How to pair with the open edge of a beta-barrel

Suppose a protein offers you a single beta-strand and asks you to hold on to it. What would you hold it with? The target here is a TonB-dependent receptor-like beta-barrel domain-containing protein from Acidobacteriota; receptors of this family sit in the bacterial outer membrane and take up scarce nutrients such as iron. The site is the strand from G166 to F177, along with nearby loop residues N140 and A162 to P165. Its backbone can hydrogen-bond to a partner strand, but its side chains are a mixture: greasy F177, V175, V171 and L169, charged R174 and E168, polar Q170, S172 and S176. A binder has to pair with the backbone and also suit each of those neighbors.

The target's sequence is: MRHRFALSSVLDIPAYRRTEWTRLLTQNWHFTTIYQVQSGMPFTISVFGDTANAGTVLGENPIRANYTGQPIFGAGTHTAEKWFNPAAFATPAAYTFGDVGRNSVYGPRLQSLDIALARGFRLSERVGLQFRGEAFNALNQVNLGTPNRFVNTPQFGTITMAMTPGRELQVSARVSF

The binder we start from, a minibinder of 67 residues, is: GPPLEIELIIRPIDKPLNPPDDSFPIEIIRDEDGHLKLDITLRIYDPDRDILIEIFFYIYNLEALLQ

Co-folded model of the target and the binder:
Amino acid sequence: MRHRFALSSVLDIPAYRRTEWTRLLTQNWHFTTIYQVQSGMPFTISVFGDTANAGTVLGENPIRANYTGQPIFGAGTHTAEKWFNPAAFATPAAYTFGDVGRNSVYGPRLQSLDIALARGFRLSERVGLQFRGEAFNALNQVNLGTPNRFVNTPQFGTITMAMTPGRELQVSARVSF
Amino acid sequence: GPPLEIELIIRPIDKPLNPPDDSFPIEIIRDEDGHLKLDITLRIYDPDRDILIEIFFYIYNLEALLQ
């Protein structure tokens, strides 16, 4: 099952009003954050093609793999090159179906931190101006996609695609009258 | 009535996942509160640098200019 957590916060940074200089430098700043974490997508370890001779179309209702009894995760796992131990799974015997559970392995977690910093100015009684800078995925987290789940392929257990873009920046100016 | 607001947003996106074709749509739409909004969007993708630049120009409560 996939789970998602998101936390948002807004901070109005208080001005330091000891002098006119410090008041002008520190007033009307706003800082916001959004942090999210999402559990990895579950997937089924499968065989590419029809080793059970069940007449399935390629990629449709794929035949499940067998467990070998070796651990799924351990030293060297949780990387793009080796998300799980490929030796934990095997192609089942001809004319048989595998024993791997449906959606029994989870892919990489998604993490993202978005931040924003804004500064407002009151230009007159009616005219306001705000500048804003934002960073989406500010930590430039590599959020890897789902691993190759097909035991009989050379890329079994590897991840070749990212789920999200890297850090995205945005600047804006808003005038209200 | 609500204030006239003008907003300019510049958004560079490095290595976009699904880079779009270049575009420059100009639209006048009604927002959720029923006010007219001008929406000018520029999207330019540079394949040599693999960067997408989006520029958004909004005028909120556009009818305040028309009265």

The binder's first strand runs alongside the target's strand in the opposite direction. Binder residues L4, I6, L8 and I10 make backbone hydrogen bonds with target residues F177, V175, A173 and V171 in turn. Between them, binder E5 and E7 form salt bridges with the target's R174, and binder R11 forms one with the target's E168. We change the binder and compare each variant with the running best. All structures and outcomes here are computed, the outcomes from scores of the modelled interface; nothing has been measured at the bench.

Begin near the start of the strand. Leucine and methionine are both greasy and similar in size, so what does L4->M do? The modelled interface holds about level, and the running best stays as it is. L4 pairs with the backbone of the target's F177 and rests against its ring, and M4 does both as well. One greasy side chain has probably stood in for another.

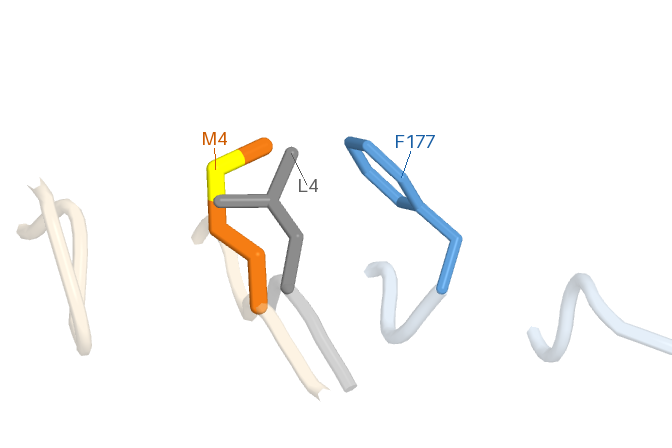
Close-up of L4->M, with the old side chain in gray, the new one in orange and the target's F177 in blue. Only one of the repeated predictions is pictured each time, with dashes for its possible hydrogen bonds; some don't hold up in repeat predictions, and the text doesn't count them.

Now go to the far end of the strand. Can a much larger, aromatic side chain find a place there, as in I13->W? The modelled interface deteriorates, and the mutation is dropped. I13 has only a slight contact with the target's E168, while the model can't place the binder with W13 confidently. The bulky ring may simply fit poorly here.

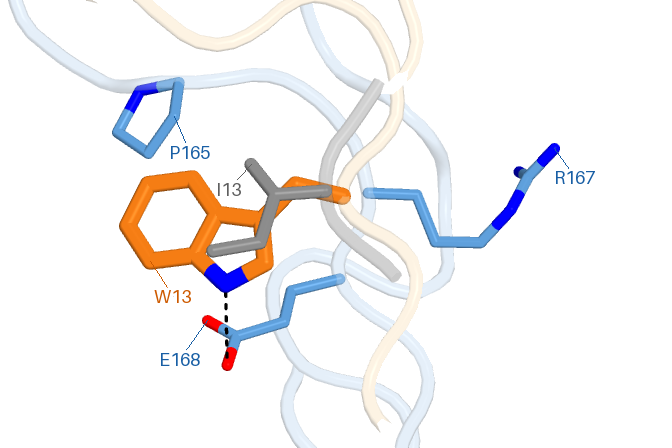
Close-up of I13->W with the target's P165, R167 and E168.

What if we only move a branch within a side chain, keeping its size and greasiness, with I10->L? The modelled interface barely changes, and the running best stands. Both residues keep the backbone hydrogen bond with the target's V171, and L10 also lies against the V171 side chain. That extra greasy contact brings no clear gain.

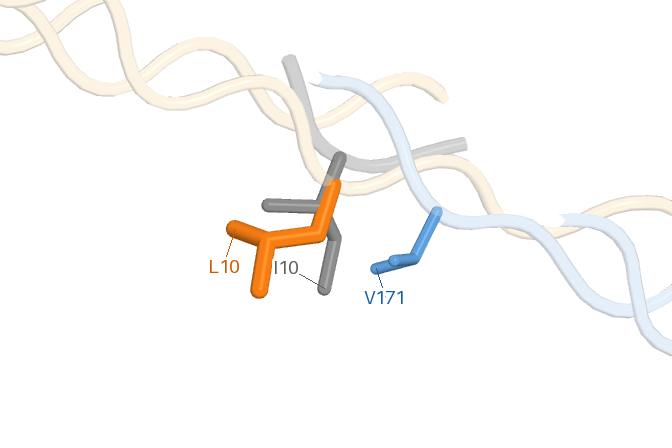
Close-up of I10->L with the target's V171.

Back to position 13, going smaller this time: what does I13->A cost? Next to nothing, as the modelled interface stays about where it was, and I13 remains in the running best. A13 packs against the target's E168, which I13 scarcely met. Elsewhere in the binder, R11 gains a hydrogen bond to the target's Q170, and P12 and D14 gain backbone hydrogen bonds with L169 and G166. A large greasy side chain is probably not essential at this spot.

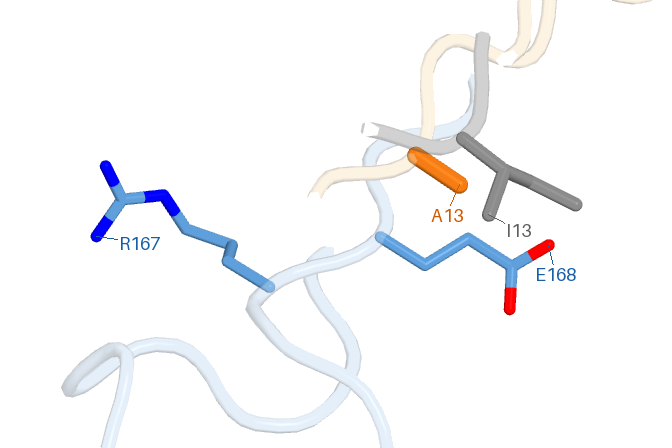
Close-up of I13->A with the target's R167 and E168.

Glutamate already serves at binder positions 5 and 7. Could it serve between them, as I6->E? Here the modelled interface deteriorates severely, and the mutation is rejected. I6 pairs with the backbone of the target's V175 and packs on F177; with E6 the model finds no arrangement it trusts. The likely reason is that a charged side chain makes a poor neighbor for the ring of F177.

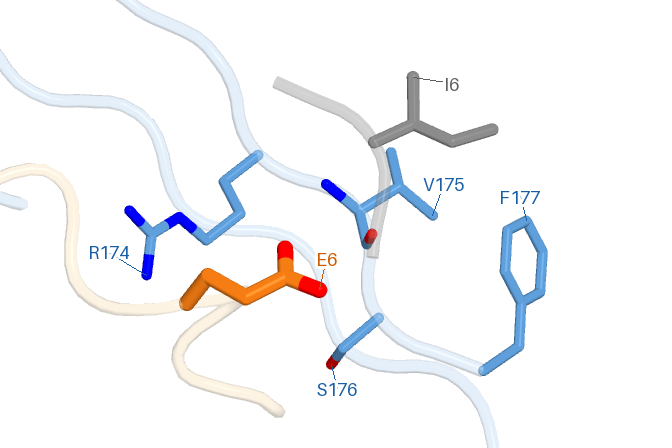
Close-up of I6->E, the variant laid onto the earlier design's pose, with the target's R174, V175, S176 and F177.

Two residues along, the same kind of question comes with the opposite charge: what follows from L8->R? Another severe deterioration of the modelled interface, so L8 stays. L8 makes a backbone hydrogen bond with the target's A173, and with R8 no confident placement remains. Arginine is long and charged where leucine is greasy, which probably makes it a bad fit, though the only contact listed for L8 is through its backbone.

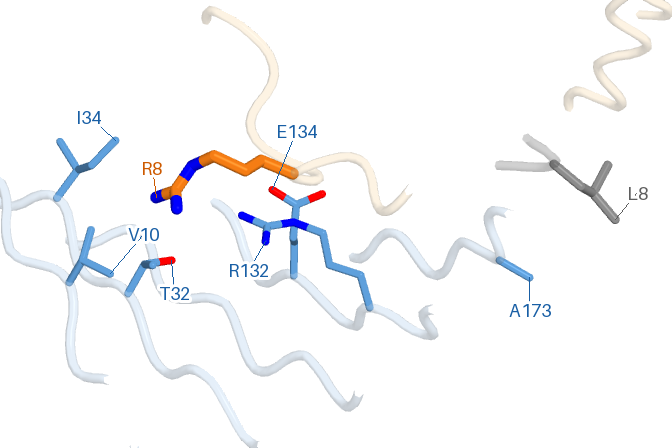
Close-up of L8->R, the variant laid onto the earlier design's pose, with the target's V10, T32, I34, R132, E134 and A173.

Just ahead of the strand sits a proline, in a loop. Would a greasy residue there, P3->I, make more of the nearby phenylalanine? On the contrary, the modelled interface deteriorates, and P3 is kept. P3 only grazes the target's F177, and the model loses confidence in the pose once I3 replaces it. So slight a contact doesn't explain the loss.

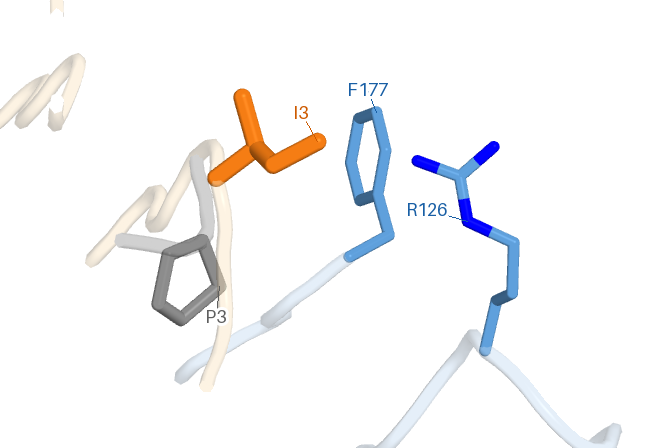
Close-up of P3->I with the target's R126 and F177.

Then perhaps something small and polar suits that loop better: how does P3->S fare? The modelled interface deteriorates greatly, and the running best is unchanged. Again a light touch on the target's F177 gives way to no dependable pose. Serine gives up proline's greasy surface, which may matter beside F177, but the contacts leave most of this drop unexplained.

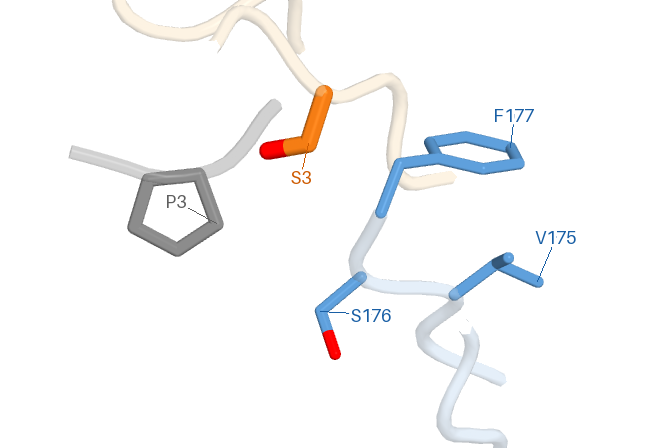
Close-up of P3->S, the variant laid onto the earlier design's pose, with the target's V175, S176 and F177.

Histidine is polar but has a ring, and F177 has a ring too. Is that enough to make I6->H work? It isn't: the modelled interface deteriorates severely, and I6 remains. As with E6, the pairing with the target's V175 and the packing on F177 are replaced by a pose the model doesn't trust. Both failures at position 6 fit the idea that this place calls for a greasy side chain.

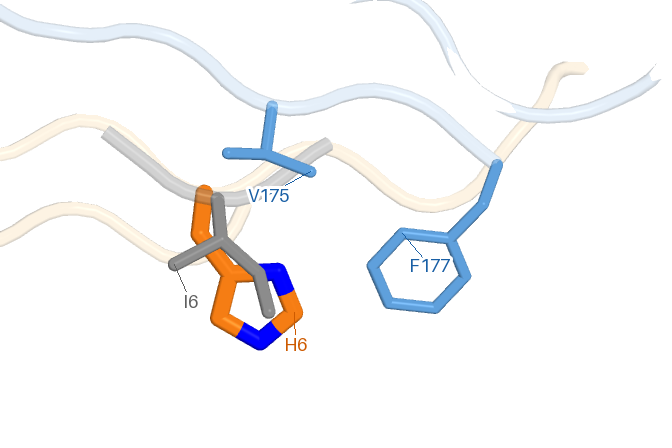
Close-up of I6->H with the target's V175 and F177.

The target's E168 is negative, and binder position 13 is beside it. Should a positive charge, I13->R, pay off? The modelled interface comes out about even, so the mutation is not carried forward. R13 does form a salt bridge with E168, but binder R11 loses the one it had with that same residue. One charge has probably taken over the other's partner, leaving little net gain.

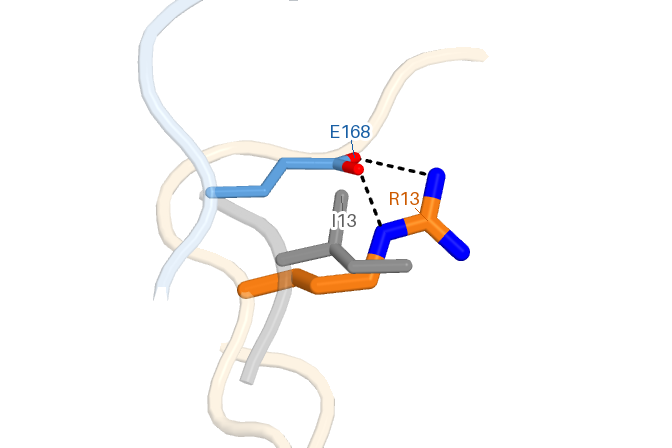
Close-up of I13->R with the target's E168.

Return to position 4, where methionine was tried earlier. What about the branched relative of leucine, L4->I? The modelled interface improves, and I4 enters the running best. The puzzle is that the contacts look the same: a backbone hydrogen bond with the target's F177 and packing on its ring, before and after. They don't show where the gain comes from.

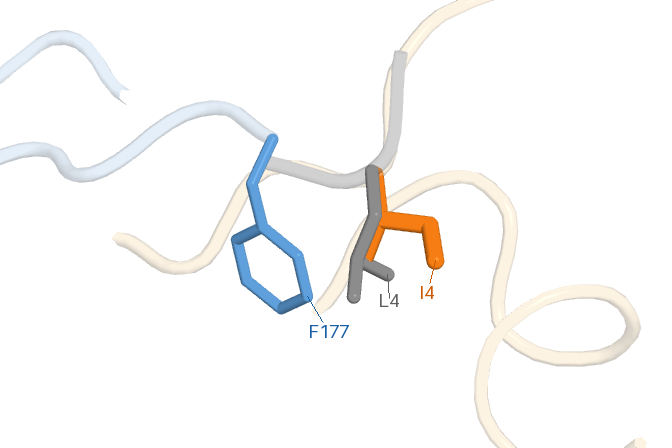
Close-up of L4->I with the target's F177.

With I4 in place, consider a proline inside the strand itself. What happens when it becomes a lysine, P12->K? The modelled interface improves greatly, and K12 joins I4 in the running best. P12 packed on the target's L169, whereas K12 makes a backbone hydrogen bond with it. Around it, binder R11 gains a hydrogen bond to the target's Q170, D14 packs on G166 and L17 packs on M163, while I10 gives up its packing on V171. Proline lacks the backbone N-H that other residues have, so losing it may ease strand pairing; lysine's charge could also be helping, and this round can't separate the two.

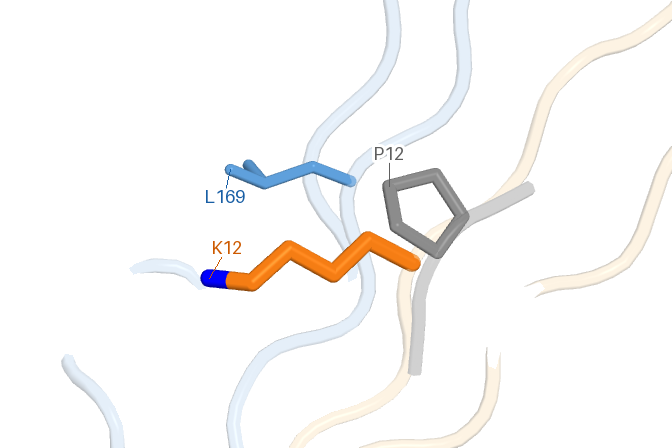
Close-up of P12->K with the target's L169.

Beyond the strand, binder L17 sits in a loop facing a loop of the target. Could a small polar residue do its job, as L17->S? The modelled interface deteriorates, and L17 stays. L17 packs on the target's A162, M163, T164 and P165; S17 keeps only a faint contact with T164 and P165. Binder L65, in the helix, also loses its packing on the target's F177. Serine is probably too small and too polar to cover this patch.

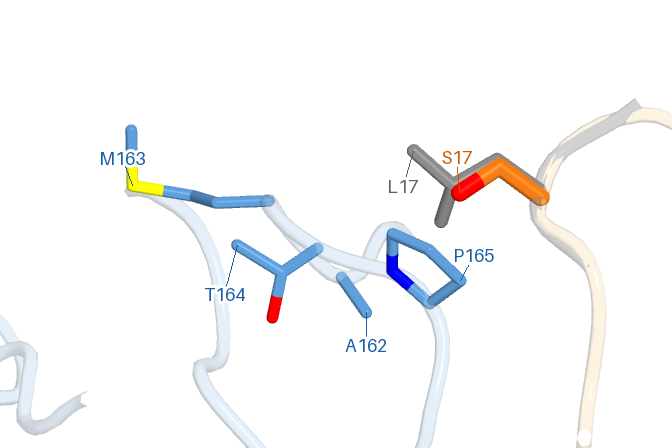
Close-up of L17->S with the target's A162, M163, T164 and P165.

Position 13 has now seen a large ring, a small side chain and a positive charge. What does a smaller ring bring, with I13->H? The modelled interface deteriorates, and the mutation is set aside. H13 still packs on the target's E168, as I13 does in the running best, but binder L17 loses its contact with M163. Histidine and tryptophan both lower the result while alanine and arginine do not, so an aromatic ring may be what this position tolerates badly.

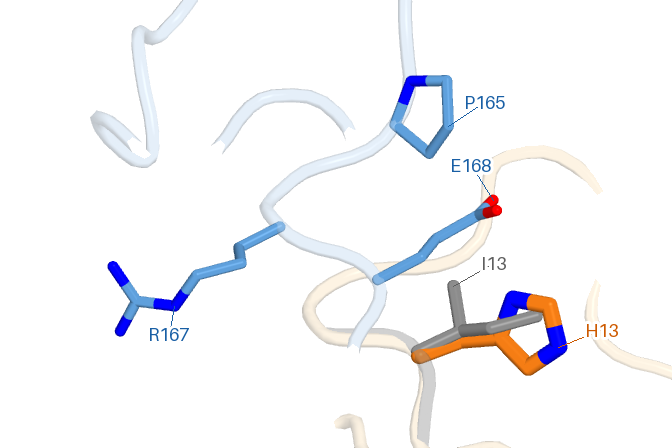
Close-up of I13->H with the target's P165, R167 and E168.

Does the negative charge at position 14 matter, or would a neutral side chain do, as D14->Q? The modelled interface is about as good as before, and D14 is retained. Q14 keeps the backbone hydrogen bonds with the target's G166 and R167 and the packing on G166, and it adds a hydrogen bond to N140. The charge is probably not essential, and the added bond earns no visible advantage.

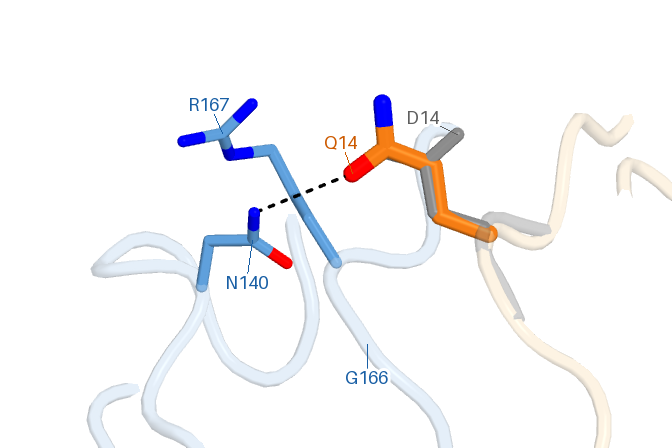
Close-up of D14->Q with the target's N140, G166 and R167.

And was it lysine that helped at position 12, or the departure of proline? Ask it with K12->A. The modelled interface stays essentially level, so K12 is kept. A12 holds the same backbone hydrogen bond with the target's L169, and binder D14 gains a hydrogen bond to N140. Since alanine does about as well without any charge, the earlier gain probably owes more to removing proline than to adding lysine.

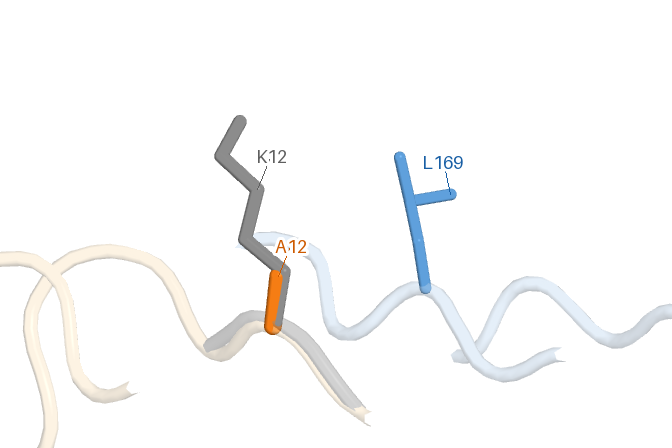
Close-up of K12->A with the target's L169.

The overall best is therefore the starting binder with two mutations, L4->I and P12->K, and its modelled interface is far better than the one we began with: GPPIEIELIIRKIDKPLNPPDDSFPIEIIRDEDGHLKLDITLRIYDPDRDILIEIFFYIYNLEALLQ

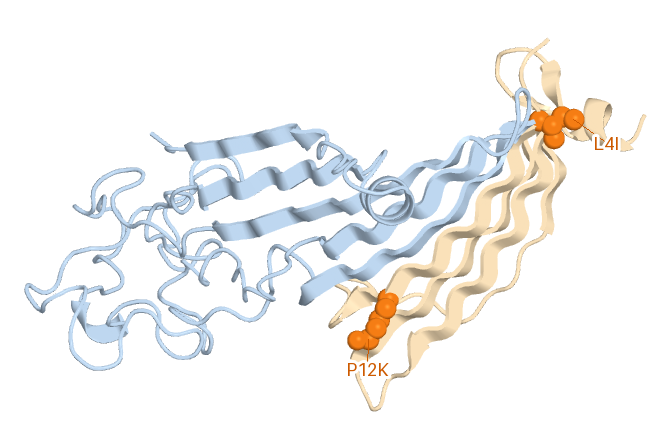
The whole final complex, with the target in pale blue, the binder in pale orange and the side chains that differ from the start shown as orange spheres.

So what does this target want from a binder? Above all, the predictions favor a strand that pairs without interruption, from binder I4 opposite the target's F177 to D14 beside G166 and R167. Position 12 should let that pairing run: lysine and alanine do equally well there, and proline is best avoided. Positions 4 and 6 meet the ring of F177. Position 4 accepts several greasy side chains, with isoleucine ahead, and position 6 should stay greasy, since glutamate and histidine both fail badly. Position 8 is best left as leucine, at least in preference to arginine, and position 10 takes isoleucine or leucine alike. In the loop, leucine at 17 covers the target's A162 to P165, and serine does not replace it.

Other places are more forgiving, or less understood. Position 13 takes isoleucine, alanine or arginine, but aromatic rings look unwise. Position 14 can be charged or neutral. Proline at position 3 is worth keeping, although its contacts don't say why. Binder E5 and E7 beside R174, I9 near Q170 and S172, R11 by Q170, and L65 against F177 also belong to the final modelled interface, but none of them was mutated, so their importance is still an open question.